The target is an acyl-CoA thioester hydrolase from Actinomycetes, or possibly one domain of it: MSDQFSVRVSVRGYEIDGNGHVSSAVLMQYGQHSRWEALQAAGIDYDVLTARRVGPVSLEETIRYRHEVLAGDELDVTCSYHWGEGHTFRIEQELRRIDGILLAEIANIGGVLDLNSRRLVPDPASYWRQAAARPDVIGL

The starting binder is a nanobody (VHH): QLQLVESGGGLVQAGGSLRLSCTASGSTDAMGWFRQGPGKEREFVAYILVLIGITYYADSVKGRFTISRDNAKNTLYLQMNSLKSEDTAVYYCAAMTAGAFFFDVWGKGTRVTVSS

Structure prediction before any mutation:
């Protein structure tokens, strides 16, 4: 049983472009929201980030469109963190309508930026395992 | 570089209202308010996702404070009603820039003092 993190969003009419489609920028913002909320749920909040002088960042973002997104749709936006051995990690997200239809996928390569040195933290998984109250929420 | 400029702070009596403003010099993905009371840690107040308008509030301000944004003016507002002495703080505007998923840009703050 996989207990994947997700947030629920409702697509509102003013989020629609002039062609009746939800813009890629709006879909990416749903993704950003889910990534932030996953960190909060893991206990990596603004206090933790401020005290440690670090910020998680997206280095590469890819979106794949599977199905039209329309005003009135209710979506779950999932967020799964995948950790390797380097200074980067992957985040994989699905935007899925509540009836089960996959609308879009977002993939990120992320890092943890040291705000003083402006360099990526080496081994971010170890870093967050120490900092998070609920590391399992972000796959740790 | 993105700049955030707050205004609207001041002295107000308990039970009163005040509206804070924050103008951003460029694009943001989210904007929010944090505050720091005398001798306290900085704490979250509210934030808004710029494009989709979803808002979040700290429990201590729910029902009393309203965050909103004028997209045409790139200006964030915090309407503070039913003010209490514990709301006394320096209020900071903050923003998430593209590629960040934390608040990476901060204003200098505006002081709010609530007298009893």
């Amino acid at each position: 049983m996989s207990d994947q993190f997700s947030v629920r969003v409702s697509v509102r009419g003013y989020e629609i472009d002039g062609n009746g489609h939800v813009s890629s920028a709006v879909l990416m913002q749903y993704g950003q929201h889910s990534r932030w909320e996953a960190l909060q749920a893991a206990g990596i909040d603004y206090d933790v980030l401020t005290a440690r002088r670090v910020g998680p960042v997206s280095l590469e973002e890819t979106i794949r469109y599977r199905h039209e997104v329309l005003a009135g749709d209710e979506l779950d936006v999932t967020c799964s963190y995948h950790w390797g051995e380097g200074h980067t990690f992957r985040i994989e997200q699905e935007l899925r309508r509540i009836d089960g239809i996959l609308l879009a996928e977002i993939a990120n390569i992320g890092g943890v930026l040291d705000l003083n040195s402006r360099r990526l933290v080496p081994d971010p998984a170890s870093y967050w395992r120490q900092a998070a109250a609920r590391p399992d929420v972000i796959g740790l | 570089q993105l700049q955030l400029v707050e205004s609207g702070g001041g002295l107000v009596q308990a039970g009163g209202s005040l509206r804070l403003s924050c103008t951003a010099s460029g694009s943001t993905d989210a904007m929010g308010w944090f505050r720091q009371g005398p001798g306290k840690e900085r704490e979250f107040v509210a934030y808004i996702l710029v494009l989709i308008g979803i808002t979040y509030y700290a429990d201590s301000v729910k029902g009393r404070f309203t965050i909103s944004r004028d997209n045409a003016k790139n200006t964030l507002y915090l309407q503070m009603n039913s003010l209490k002495s514990e709301d006394t703080a320096v209020y900071y505007c903050a923003a998430m820039t593209a590629g960040a998923f934390f608040f990476d840009v901060w204003g200098k703050g505006t002081r709010v003092t609530v007298s009893s």

The site centres on a helical stretch of the target, where nonpolar A25 and V26 and aromatic Y30 and W36 lie among polar Q29, Q32, H33, E37 and Q40. It also takes in helical Y46 and L49, strand residues P56, V57 and L113, and loop residue L115.

All structures and binding changes here come from computer prediction, and none from experiment. Residues are numbered sequentially along each chain, without an antibody numbering scheme. Every swap is made in the binder, and each variant is compared with the baseline, the best design so far.

What does F to I at position 101 do? Predicted binding is essentially unchanged, and the starting design stays the baseline. An aromatic ring gives way to a branched aliphatic chain, but neither design has a reliable pose from which to read contacts.

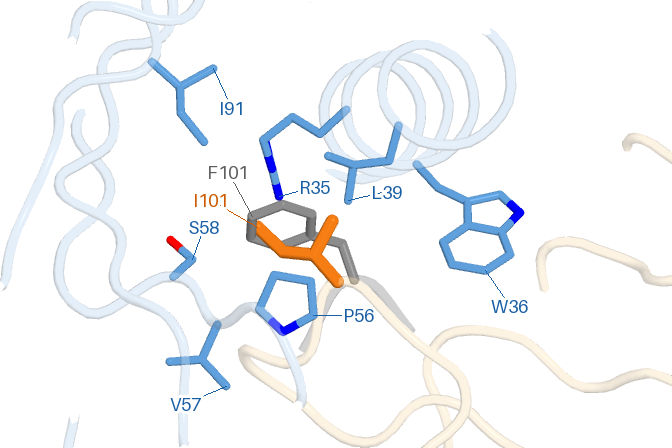
F to I at position 101, with the old side chain gray, the new one orange, and target residues including R35, W36 and P56 blue. Here and below, any dashes link polar atoms that lie close in one sampled model; the text goes by what most predictions agree on, which may be fewer bonds.

What about I to Y at position 52, Y to Q at 56 and T to S at 97? This variant scores below the baseline. Its placement is also uncertain, so contacts cannot explain the drop.

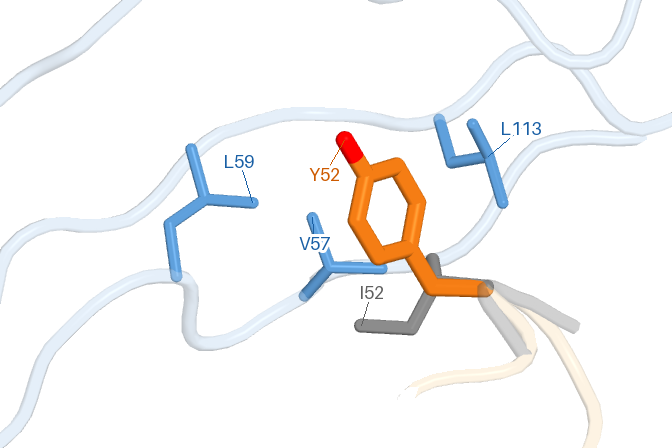
I to Y at position 52 near target V57, L59 and L113, with the old binder overlaid on the new pose.

How do I to P at position 52, Y to L at 56 and F to H at 101 fare? Predicted binding is weaker. There is still no trustworthy pose, and no single swap can be blamed.

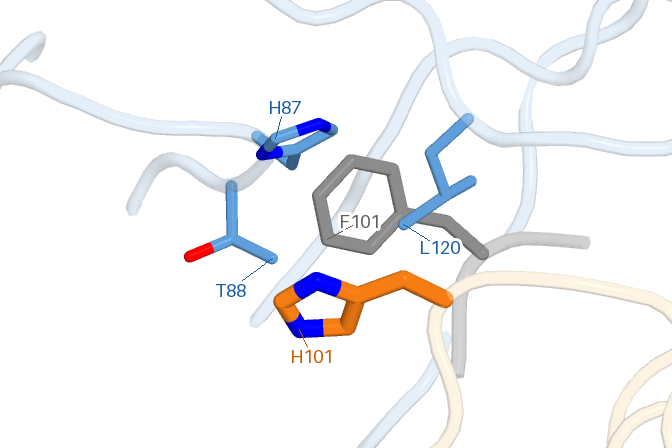
F to H at position 101, overlaid in the new pose near target H87, T88 and L120.

What follows from A to G at position 98? The modelled interaction gets much stronger, and this variant becomes the baseline. The binder now has a credible pose, although G98 makes no consistent contact with the target. The benefit is probably indirect: glycine lacks alanine's methyl group and allows more backbone shapes, which may help its loop settle.

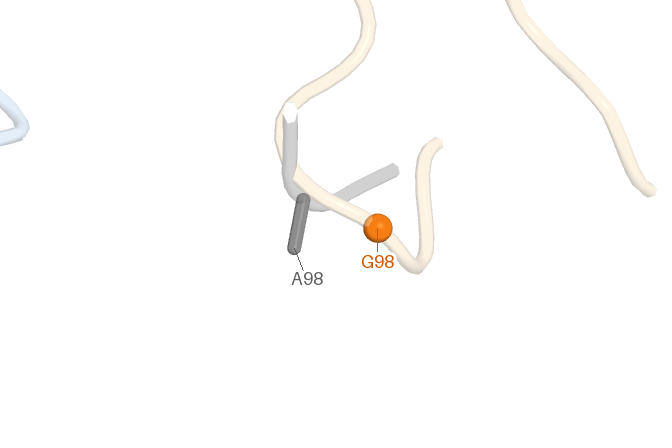
A to G at position 98, with no target residue close enough to draw.

How does M to N at position 96 compare? It is predicted to improve binding and is carried forward with G98. M96 only grazes target Q32 and Y46, and the shorter, polar N96 has no lasting target contact. Binder Y47 also loses a hydrogen bond to target W36, so the contacts do not account for the gain.

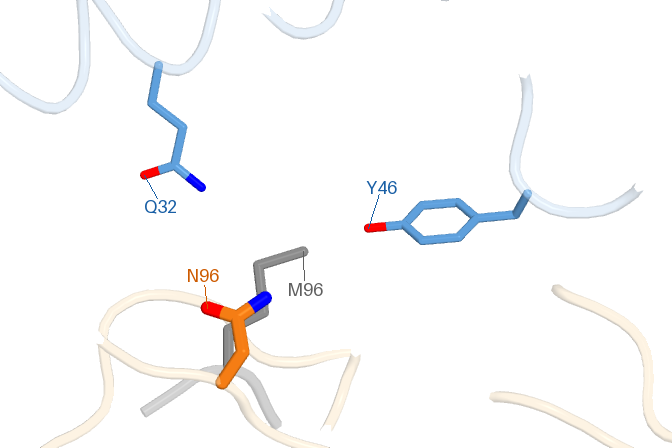
M to N at position 96, beside target Q32 and Y46.

What happens with F to T at position 101? Predicted binding is reduced. F101 lies against target Q32, R35, W36, L39 and P56, with backbone hydrogen bonds to Y46 and P56. Threonine keeps only the bond to Y46 and the packing against P56. New contacts from binder F34 to target Y46, and from binder A100 to target Q32 and V57, apparently cannot make up for the missing ring.

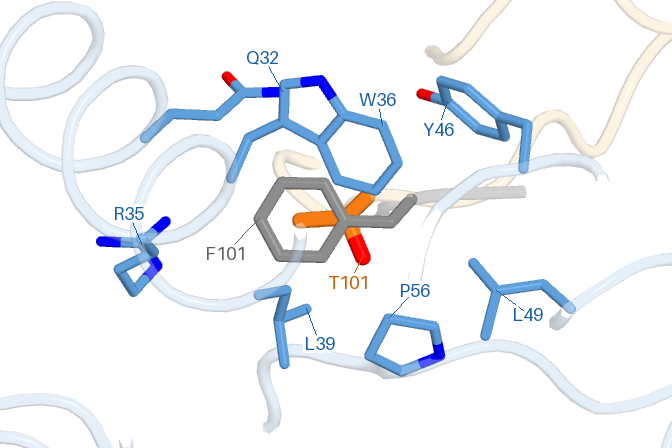
F to T at position 101, among target residues including W36, Y46 and P56.

What comes of L to F at position 49, Y to R at 56 and A to R at 100? Predicted binding is stronger, and all three swaps enter the baseline. Where binder L49 meets only target H33, the broader F49 spreads over Q29, Q32, H33 and W36. Binder Y56 hydrogen-bonds to target H33 and rests on W36, whereas the positively charged R56 forms a salt bridge with target E37 and both touches and hydrogen-bonds to Q40. Position 100 makes only glancing contact before and after.

Elsewhere, binder F101 leaves target Q32, R35 and W36 and gains L113, while binder F102 picks up target W36 and Y46. Wider aromatic packing and charge pairing are plausible causes, but the swaps' contributions cannot be separated here.

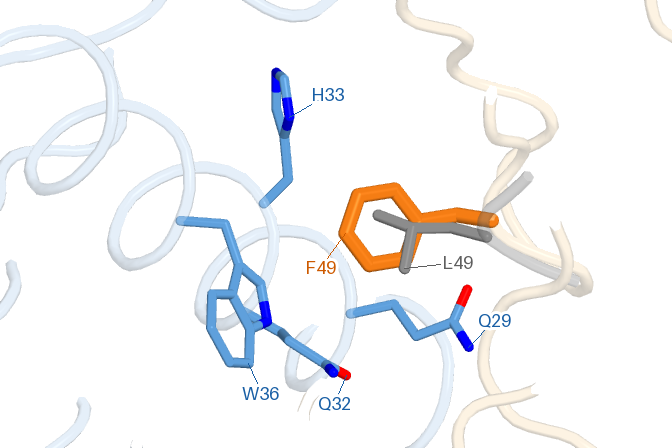
L to F at position 49, beside target Q29, Q32, H33 and W36.

What does F to Y at position 101 bring? It is predicted to impair binding greatly. F101 sits against target L113 and L115, while Y101 meets target D123 and S126 in a different pose. The added hydroxyl may be a poor match for the nonpolar leucine patch.

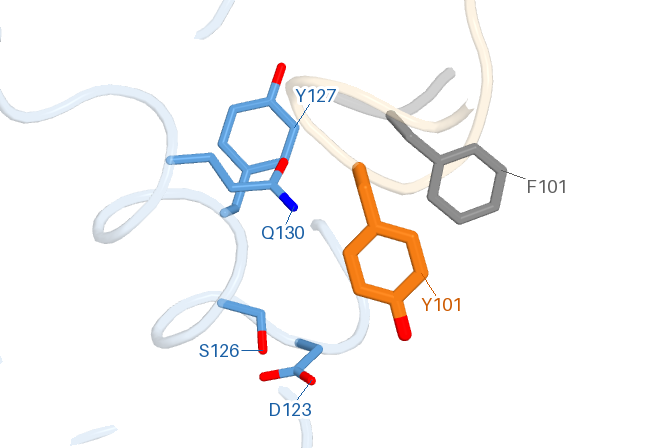
F to Y at position 101, overlaid in the new pose near target D123, S126, Y127 and Q130.

How does I to N at position 52 fare? The variant scores far below the baseline. I52 nestles among target E15, V26, Q29 and Y30, and its backbone hydrogen-bonds to Q29. N52 merely brushes target A51 in a shifted pose, and binder F49, L51 and F101 lose target W36, A25 and L113, respectively. A polar amide seems unable to replace this hydrophobic anchor.

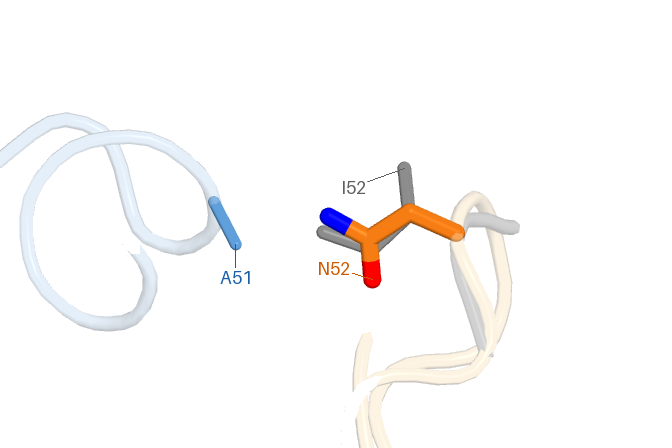
I to N at position 52, overlaid in the new pose near target A51.

What about L to V at position 51? The modelled interaction gets weaker. Valine preserves the packing against target V26 and Q29 and the backbone hydrogen bond to Q29, but misses A25. Leucine's extra reach probably matters.

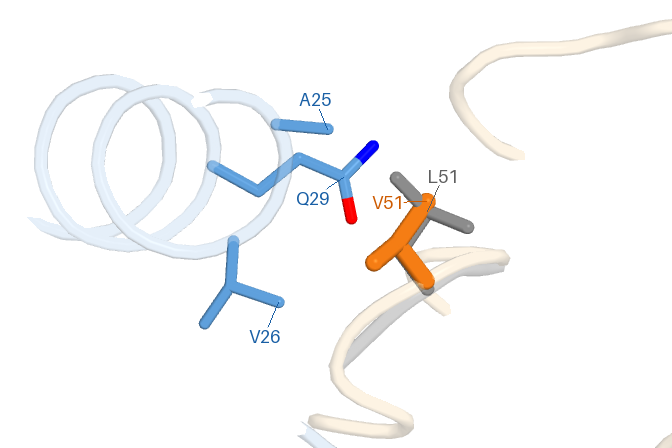
L to V at position 51, beside target A25, V26 and Q29.

Where does F to S at position 101 lead? Predicted binding is much weaker. The pose shifts, and packing against target L113 and L115 gives way to a backbone hydrogen bond to target R52. Binder F49 and F102 both lose target W36, and F102 also loses target Y46. Small, polar serine presumably offers too little surface to hold the loop in place.

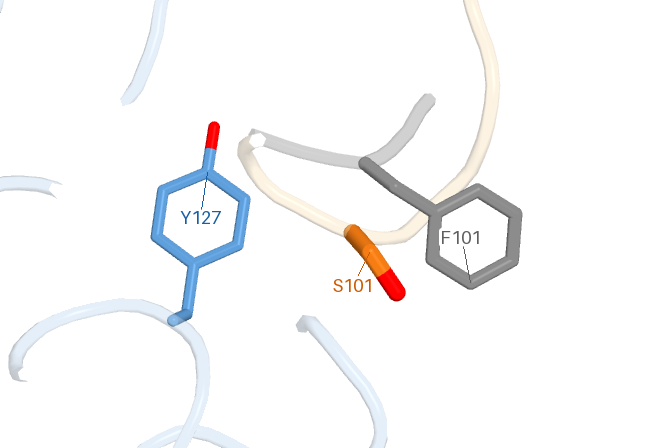
F to S at position 101, overlaid in the new pose near target Y127.

What do R to Y at position 56, R to F at 100 and F to Q at 101 do together? Predicted binding is sharply reduced. Y56 touches target W36 and Q40 but lacks arginine's salt bridge to E37 and hydrogen bond to Q40. F100 rests on target V57, which R100 only skims. Q101 trades the target's leucine patch for R35 and P56, with a backbone hydrogen bond to P56, and binder F102 exchanges target W36 for G55 and L115. Losing the charge pair and the ring at 101 could both contribute.

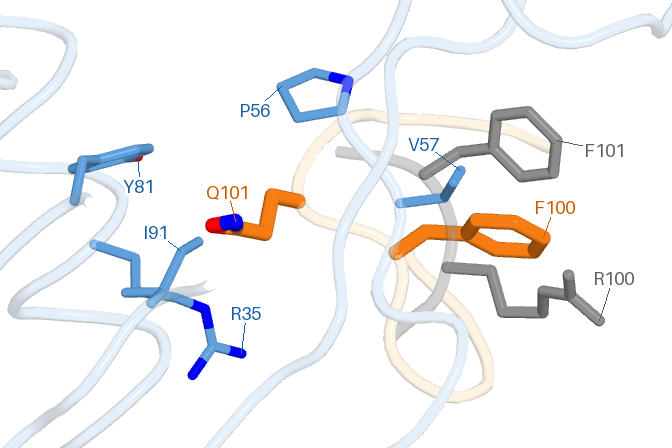
F to Q at position 101 and R to F at 100, overlaid in the new pose near target residues including R35, P56 and V57.

How do L to I at position 51, I to V at 52 and F to L at 102 compare? The modelled interaction gets far weaker. Both backbone hydrogen bonds to target Q29 survive, but I51 loses target A25, V52 exchanges target E15 for Y14, and L102 loses target L49 while keeping W36 and Y46. Binder I54 gains target Y30. All three side chains remain hydrophobic, which suggests that shape matters too, though no one swap is isolated.

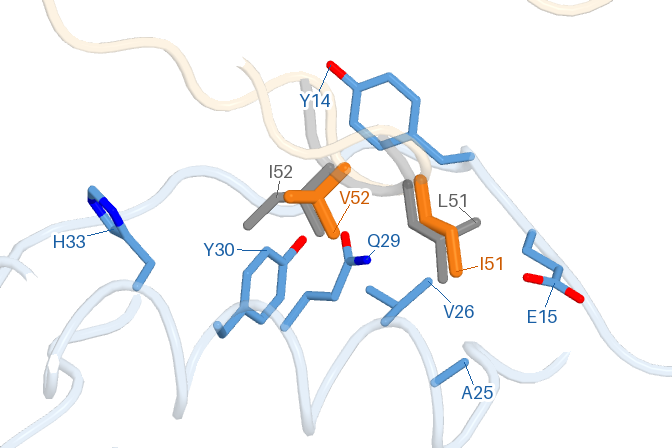
I to V at position 52 and L to I at 51, among target residues including Y14, A25, V26 and Q29.

What happens with L to N at position 51? Predicted binding is greatly reduced. The binder adopts another pose, in which N51 has no stable partner on the target. Asparagine is close to leucine in size, so its polarity is the likelier mismatch with target A25 and V26.

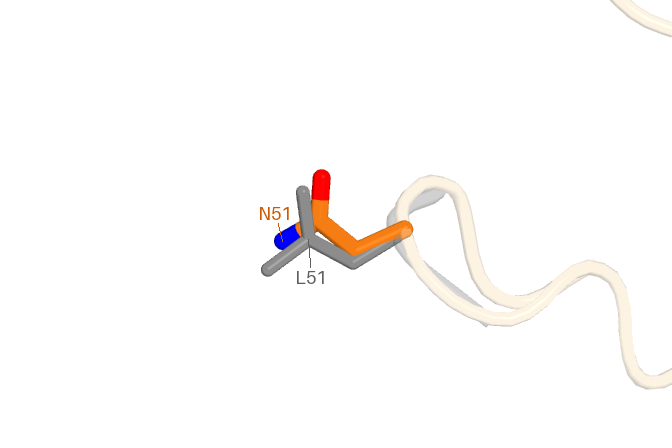
L to N at position 51, overlaid in the new pose with no target residue close enough to draw.

What follows from F to L at position 101? This variant scores far below the baseline. In a shifted pose, L101 leaves target L113 and L115 and only grazes R52, S126, Y127 and Q130. Binder F44 and F102 lose target Y46, and F102 also loses target W36. Hydrophobicity alone appears insufficient, and this pose seems to depend on a flat, nonpolar ring.

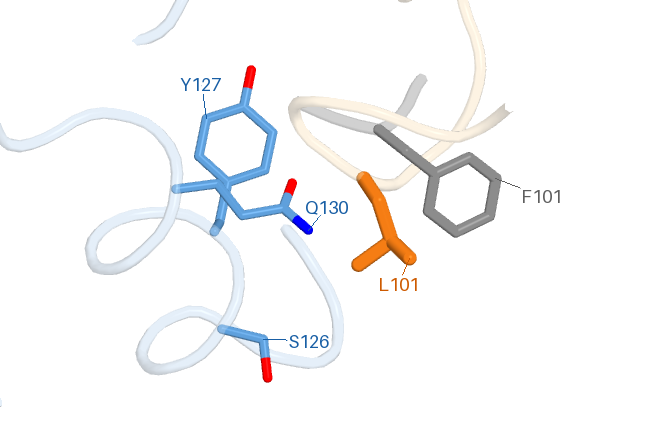
F to L at position 101, overlaid in the new pose near target S126, Y127 and Q130.

What does F to T at position 49 do? It is predicted to impair binding severely. F49 covers target Q29, Q32, H33 and W36, whereas T49 touches target D99 and hydrogen-bonds to its backbone in a displaced pose. Binder L51 also loses its packing against target Q29. Threonine is probably too small to span that helix face.

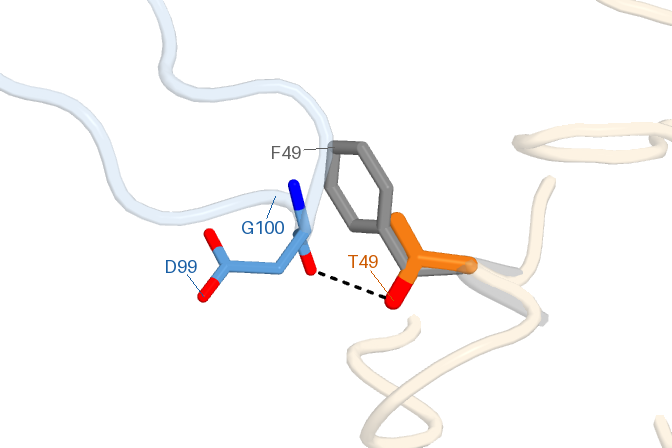
F to T at position 49, overlaid in the new pose near target D99 and G100.

How does I to Q at position 54 fare? Predicted binding is weaker. Both side chains lie against target H33, so the local contact does not explain it. Binder I52 gains target H33, binder F101 trades target L113 for W36 and a backbone hydrogen bond with P56, and binder F102 loses target W36 and Y46. The cost may lie in this rearrangement.

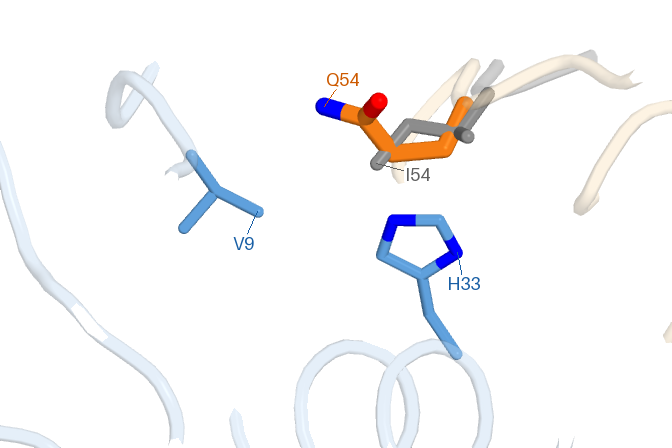
I to Q at position 54, beside target V9 and H33.

The best design overall carries L to F at position 49, Y to R at 56, M to N at 96, A to G at 98 and A to R at 100. Its predicted binding is far stronger than the starting design's, and its interface is modelled with confidence.

Its sequence is: QLQLVESGGGLVQAGGSLRLSCTASGSTDAMGWFRQGPGKEREFVAYIFVLIGITRYADSVKGRFTISRDNAKNTLYLQMNSLKSEDTAVYYCAANTGGRFFFDVWGKGTRVTVSS

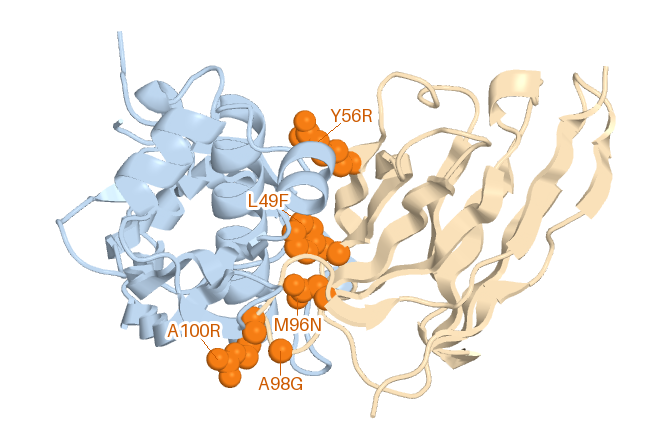
The whole final complex, with the target pale blue, the binder pale orange, and side chains that differ from the start as orange spheres.

Against this target, the predictions favor closely fitted hydrophobic side chains along the helix. Binder L51 reaches target A25 and V26, binder I52 meets target V26 and Y30, and both hydrogen-bond through their backbones to target Q29. Binder F49 lays a broad ring across target Q29, Q32, H33 and W36, with nonpolar binder I54 also on H33. Binder F101 covers target L113 and L115, and binder F102 covers target W36, Y46 and L49.

Target E37 and Q40 take polar partners in binder R56 and Y47, while target Y46 is met by binder aromatics F34, F44 and Y47. Support for R56 and F102 comes from contacts and combined swaps only, and F34, F44 and Y47 are never varied. The predictions also favor binder G98 and N96, although neither holds the target directly.

In this pose, they disfavor polar side chains at binder positions 49, 51, 52 and 54, a shorter chain at 51, and every replacement tried for F101, even ones as similar as tyrosine and leucine.